# Side-chain swaps in a nanobody against an Agaricomycetes cytoplasmic protein

The starting design was a 118-residue nanobody (VHH) that lay across a strand and a helix of its target, a cytoplasmic protein from Agaricomycetes. Every structure and every verdict on binding here came from computation, not experiment.

Target: MSALTNVALPITKATITVRVIKSFEYRTERSLVLHELDLQKTTVGELKNIAKQAVKSGPGWKAYRNVDLDTLKLYTKAHGAKTSNLIINLDHDDWILGDESKTLAEVGLENETEVSFFNREAYEKYRLNPEIRWDVSG

Starting nanobody: QVQLQESGGGLVQAGGSLRLSCAASGTTSIFFFMGWYRQAPGKERELVAGIFINGTANYADSVKSRFTISRDNAKNTVYLQMNSLKPEDTAVYYCAALIFGSDLRWYWGQGTQVTVSS

Computed backbone of the complex, before any changes:
């Protein structure tokens, strides 16, 4: 499986997308893309800290600064099927990245993996009653 | 081309101190994150200390209270003050920087050897 990923871009110089979720119900999310990431040397905790600081300090992230971002979860793997839910994968509870000391490679990230970054309490509420709300402003 | 140049490594007795420097060139951008990673023979590369553009610093548990990271944004330079060095701190130390363009992009230095003799 990972041989094609290693040929295209090795896991020591990977591109990873972090899908930062403001609201599950309104499907409000924005992607943070990291390039040249060494998945064998970067931990889950390091990725979480990078993403938190990018939201706090990065251009265009102001609307996301009122969310308590605490949880990373795999959204896709390089050859995995995408979920039918557009905002987050509601299946695979084992894809929550709970051990912050593990490297990204150890927890299954590959080149072009997408992960979701969100508030755990909001996720659990949404998972119990996954309704999609449309933005009615205007 | 962005380049990172480490300096300040060397041989030191246990209990001694070293100060590492890493200067970034080839860019006028201030780096978003800059940090030090180390790799001892037969071990995985690990984060030692990192500092974000807003001054927030993170440290590995094994170096807390002994190492201090600081940055000089005017010079795009990061420093690692390493005190109370132990033989277990022996490693190649790599500078790494994360710069905002349209996305975030990592850059890595070539490494500098630190050897702590007992």
């Amino acid at each position: 499986m990972s041989a094609l990923t290693n040929v295209a871009l090795p896991i020591t110089k990977a591109t990873i997308t972090v899908r930062v979720i403001k609201s599950f119900e309104y499907r409000t999310e924005r992607s943070l893309v990291l390039h040249e990431l060494d998945l064998q040397k970067t931990t889950v905790g390091e990725l979480k800290n990078i993403a938190k600081q990018a939201v706090k300090s990065g251009p265009g992230w102001k609307a996301y600064r009122n969310v308590d971002l605490d949880t990373l979860k795999l959204y896709t793997k390089a050859h995995g099927a995408k979920t039918s839910n557009l905002i987050i994968n509601l299946d695979h509870d084992d894809w929550i990245l709970g051990d912050e000391s593990k490297t990204l490679a150890e927890v299954g990230l590959e080149n072009e993996t997408e992960v979701s970054f969100f508030n755990r309490e909001a996720y659990e509420k949404y998972r119990l009653n996954p309704e999609i709300r449309w933005d009615v402003s205007g | 081309q962005v380049q990172l140049q480490e300096s300040g490594g060397g041989l030191v007795q246990a209990g001694g101190s070293l100060r590492l420097s890493c200067a970034a060139s080839g860019t006028t951008s201030i780096f978003f994150f800059m940090g030090w990673y180390r790799q001892a023979p037969g071990k995985e590369r690990e984060l030692v200390a990192g500092i974000f553009i807003n001054g927030t610093a993170n440290y590995a548990d094994s170096v807390k209270s002994r190492f201090t990271i600081s940055r000089d944004n005017a010079k795009n330079t990061v420093y690692l003050q390493m005190n109370s060095l132990k033989p277990e701190d022996t490693a190649v130390y790599y500078c790494a920087a994360l710069i905002f363009g349209s996305d975030l992009r990592w850059y890595w230095g070539q490494g500098t050897q630190v050897t702590v003799s007992s």

Numbering runs sequentially along each chain, not by an antibody scheme. CDR3 paired with the target strand: binder L104 made backbone hydrogen bonds to target V33 and H35, binder W106 did likewise with H35, and binder R105 formed a salt bridge with target E36. The binder's F32, F52, N54 and L98 met the target helix around I50, Q53 and A54. In the framework, R45 and L47 rested on target K41 and E46.

## Step 1: W106P

W106P in CDR3 scored far below the starting design. Besides its backbone bond, the tryptophan had lain against target E36, L37 and I50, and the variant had no reliable pose. Proline lacks both the large ring and a backbone NH, either of which may have mattered in this background.

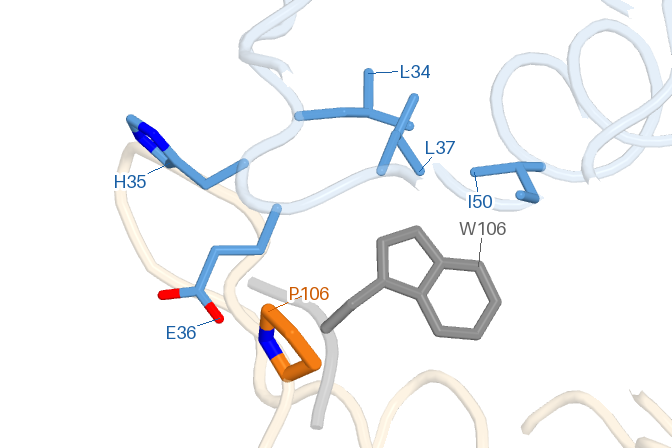
W106P beside target H35, E36, L37 and I50, with the old side chain gray, the new one orange and target residues blue. Only one of the repeated predictions is pictured each time, with dashes for its possible hydrogen bonds; the description keeps to bonds found in a majority of the models.

## Step 2: F52Y, F100L, L104Q

Together, F52Y, F100L and L104Q scored far below the start. In CDR2, F52 had covered target N49, I50 and Q53; in CDR3, F100 had touched target G58, and L104 target L32 and L34. No convincing complex emerged. Putting polar glutamine against two leucines was a plausible cost, though the swaps could not be separated.

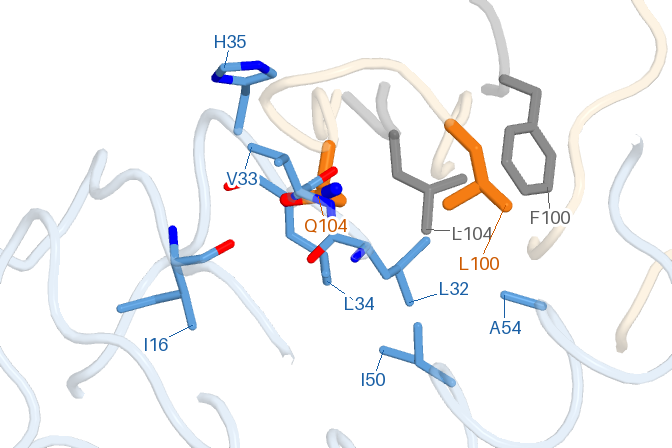
L104Q and F100L near target L32, L34, I50 and A54.

## Step 3: N54H, D103Q, R105V

The variant carrying N54H, D103Q and R105V scored far below the running best. The old residues had all made polar contacts: hydrogen bonds from N54 to target Q53 and from D103 to target H35, and R105's salt bridge. Disturbing them together may have been too much, but the new contacts could not be read.

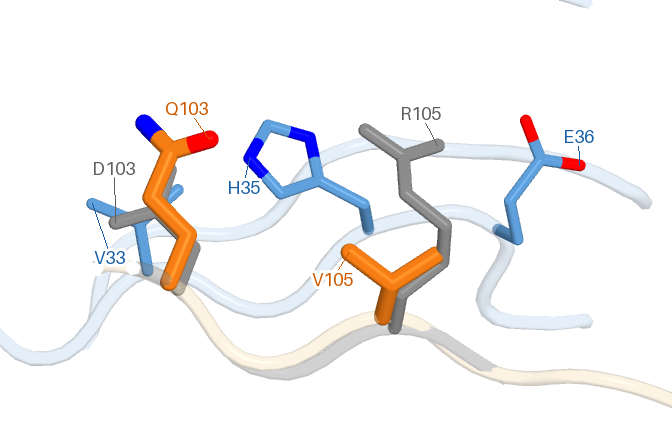
D103Q and R105V with target V33, H35 and E36.

## Step 4: L104T

On its own, L104T scored far below the start. Leucine had sat in the paired stretch of CDR3, its side chain against target L32 and L34. Threonine suits strands but is shorter and partly polar, so it probably covered that greasy patch poorly. The variant's placement was uncertain.

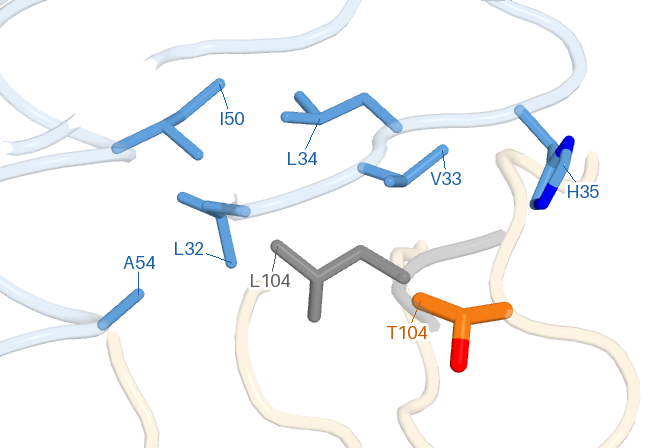
L104T along target L32, V33, L34 and H35.

## Step 5: L98Y

L98Y, near the base of CDR3, scored far below the running best. Leucine had made a nonpolar contact with target I50, whereas the tyrosine variant found no dependable fit. A rigid ring tipped with a hydroxyl may have been too large for the space.

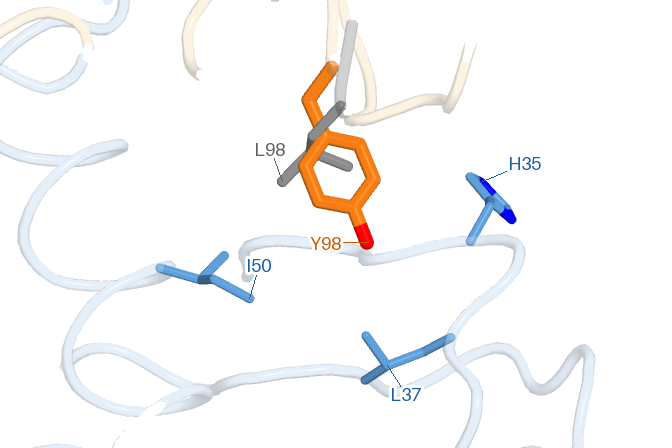
L98Y with target H35, L37 and I50.

## Step 6: L98W

With L98W, the design scored far below the start. Tryptophan is largely hydrophobic, yet it yielded no credible replacement for leucine's contact with target I50. Taken with the tyrosine result, this suggested that size and shape mattered here.

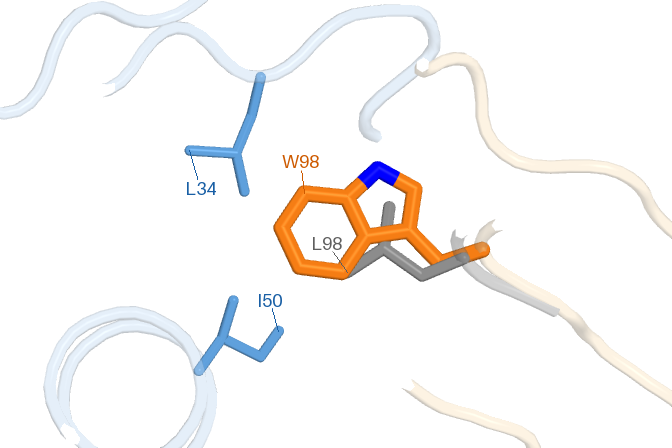
L98W next to target L34 and I50.

## Step 7: L98Y, D103L, W106I

Combining L98Y, D103L and W106I gave a design that scored far below the running best. All three altered CDR3 residues that had touched the target strand or I50, and no clear pose remained. L98Y had already been costly alone, so this said little about the other two.

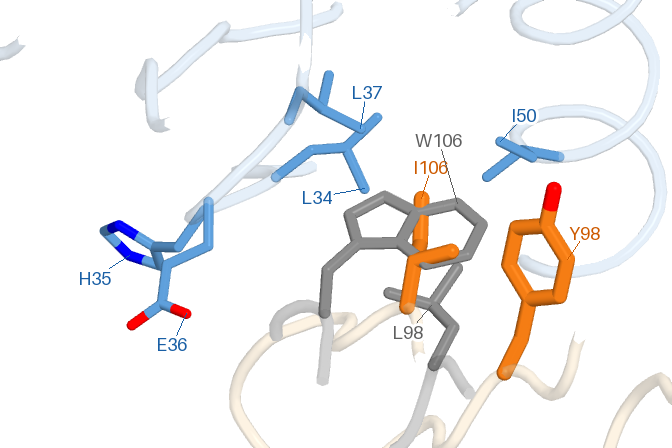
W106I and L98Y among target H35, E36, L37 and I50.

## Step 8: D103L

D103L by itself scored far below the start. Aspartate had nestled against target V33 and H35 and hydrogen-bonded to the histidine. Leucine has a similar shape but no polar side-chain atoms, which pointed to a need for polarity, although there was no trustworthy structure to check.

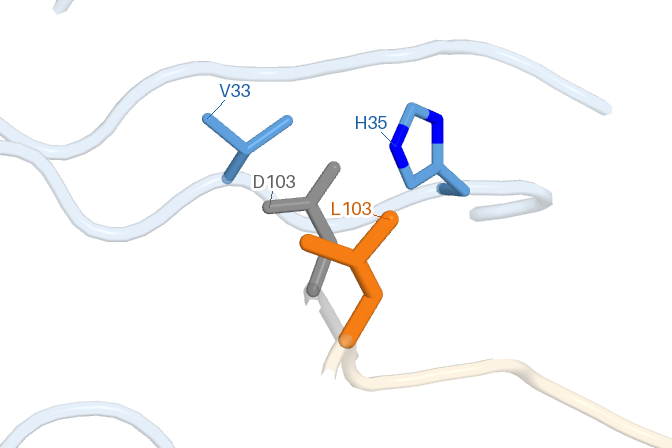
D103L facing target V33 and H35.

## Step 9: T56I, L98Q, D103S

The set T56I, L98Q and D103S scored far below the running best, still the starting design. T56 in CDR2 had only grazed target Q53, so the CDR3 swaps seemed likelier causes: glutamine brought polarity to the position facing target I50, and serine shortened the partner of target H35. The variant could not be placed reliably.

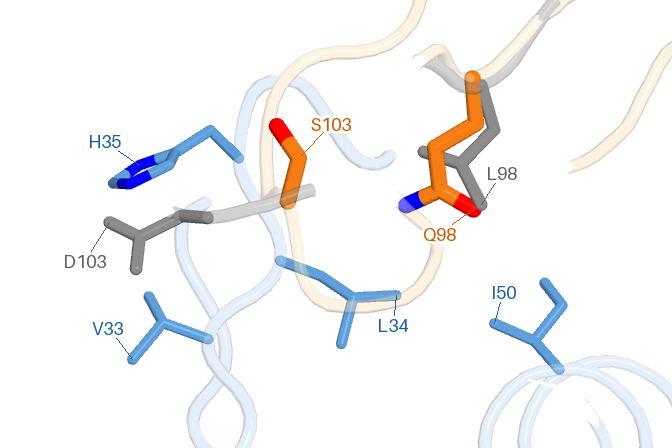
D103S and L98Q with target V33, H35 and I50.

## Step 10: F32L

F32L in CDR1 scored far above the start and became the running best. Phenylalanine had rested on target Q53 and A54; leucine kept both and also reached target I50. Elsewhere, binder F100 gained contacts with target L32 and W61, while binder R45, L47 and W106 lost theirs with target K41, E46 and I50, respectively. The smaller side chain perhaps let the nanobody settle differently on the helix, trading framework contacts for better burial of F100.

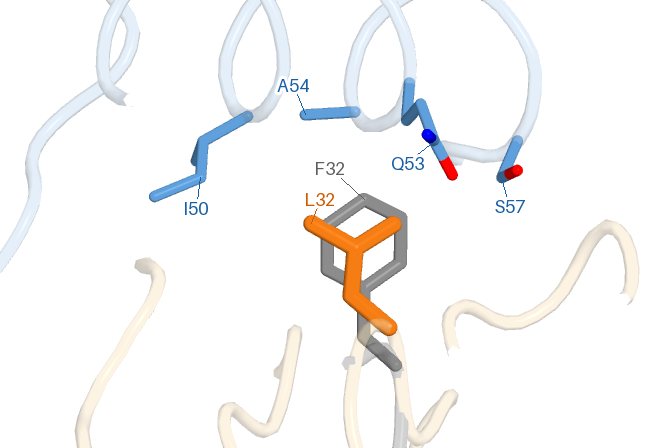
F32L against target I50, Q53, A54 and S57.

## Step 11: I53G, D103S, R105M

Added to the F32L design, I53G, D103S and R105M scored far below it. I53 in CDR2 had merely brushed target Q53 and S57, but D103 had hydrogen-bonded to target H35 and R105 had paired with target E36. Removing both charges, or loosening CDR2 with glycine, might explain why no firm pose appeared.

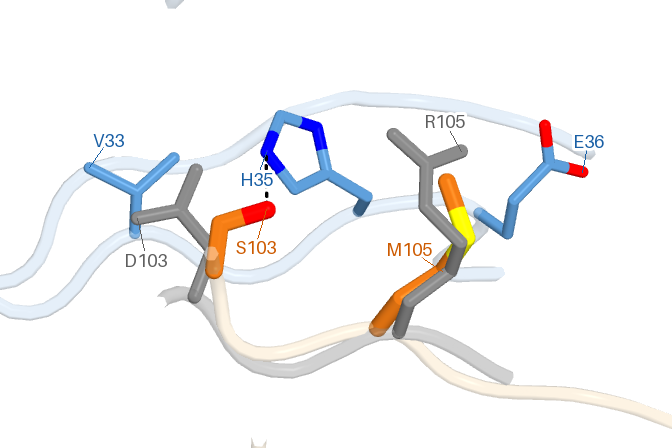
D103S and R105M beside target V33, H35 and E36.

## Step 12: I30P

The CDR1 swap I30P scored below the running best and was dropped. Isoleucine had skimmed target S57, G58 and P59, while proline made no consistent contact. Binder F100 also lost touch with target L32 and W61, suggesting that proline's restricted backbone affected the neighbouring loop.

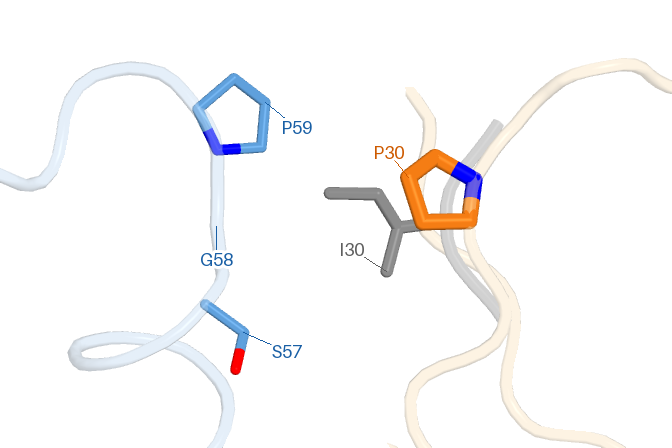
I30P near target S57, G58 and P59.

## Step 13: N54D

N54D in CDR2 scored above the F32L design and was carried forward. In that design, asparagine had simply leaned on target Q53. Aspartate hydrogen-bonded to Q53 and formed a salt bridge with target K56. The gain probably came from placing a negative charge near the lysine with almost no change in size.

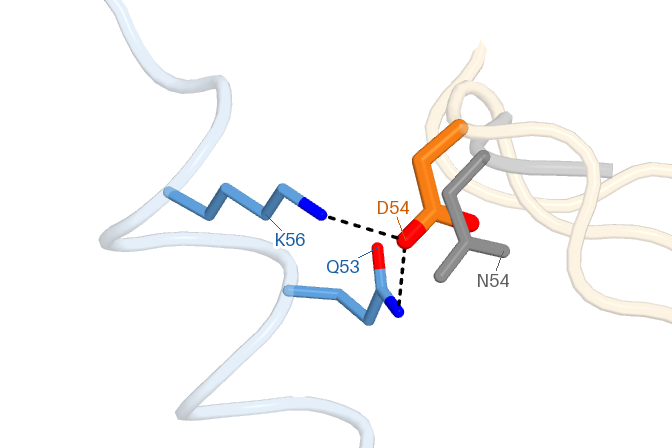
N54D with target Q53 and K56.

## Step 14: S29E, R105Y, W106P

Made together, S29E, R105Y and W106P scored above the running best, and all were kept. Binder position 29 had no lasting target contact before or after. Y105 gave up arginine's salt bridge to target E36 but stayed against target H35 and added a hydrogen bond to it. P106 still touched target E36, though no longer L37.

W106P alone had scored far below the start, so context evidently mattered. By this step the tryptophan already lacked its I50 contact and backbone bond, which may have made it cheaper to replace. No single swap could be credited with the gain.

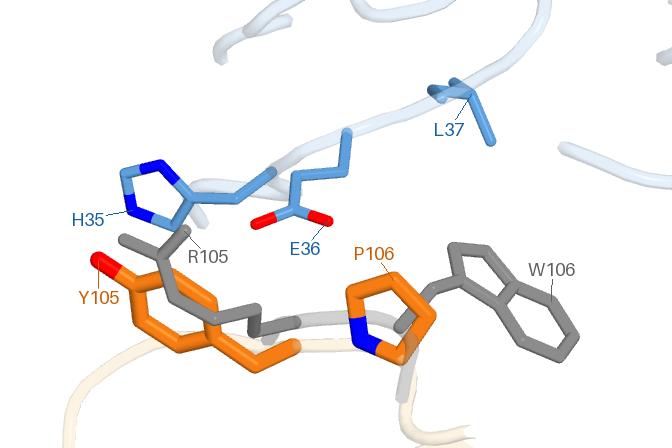
W106P and R105Y alongside target H35, E36 and L37.

## Step 15: L104G

L104G scored far below the new running best. Leucine had still covered target L32 and L34 while pairing with V33 and H35, and the glycine variant had no well-defined pose. Glycine can make the same backbone bonds, but the missing side chain and added flexibility probably undermined the pairing.

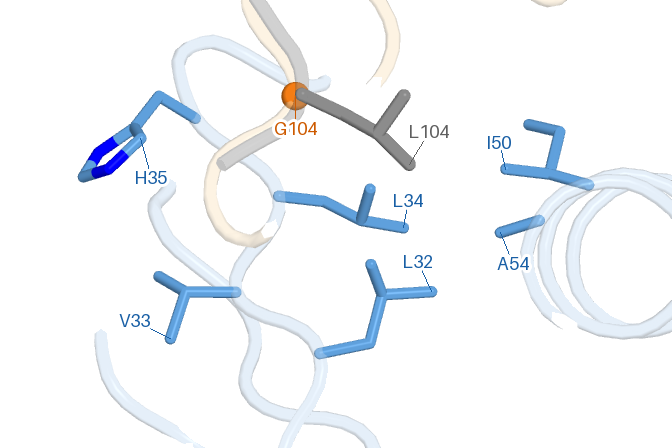
L104G opposite target L32, V33, L34 and H35.

## The final design and what the target wants

The overall best was the step 14 design, carrying S29E, F32L, N54D, R105Y and W106P. It scored far above the start, and its confidently predicted interface also included a salt bridge from framework E44 to target K41.

Final nanobody: QVQLQESGGGLVQAGGSLRLSCAASGTTEIFLFMGWYRQAPGKERELVAGIFIDGTANYADSVKSRFTISRDNAKNTVYLQMNSLKPEDTAVYYCAALIFGSDLYPYWGQGTQVTVSS

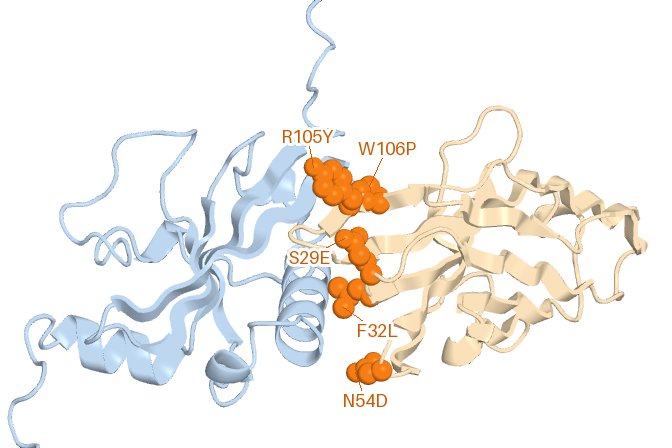
The final complex, with the target pale blue, the binder pale orange and side chains that differ from the start as orange spheres.

Along the target strand, the predictions favored a CDR3 backbone paired with V33 and H35, leucine at binder 104 over target L32 and L34, and aspartate at binder 103 bonding to H35. Tyrosine and proline at binder 105 and 106 were favored as part of a combination, and the salt bridge to target E36 was dispensable there.

On the helix, they favored leucines at binder 32 and 98 and aspartate at binder 54 facing target K56. Binder F52 and F100, never swapped alone, supplied aromatic contacts, and F100's reach to target L32 and W61 went with better predicted binding. The swaps to avoid were large aromatics at binder 98, threonine or glycine at 104, leucine at 103, proline at 30, and proline at 106 in the otherwise unchanged starting design.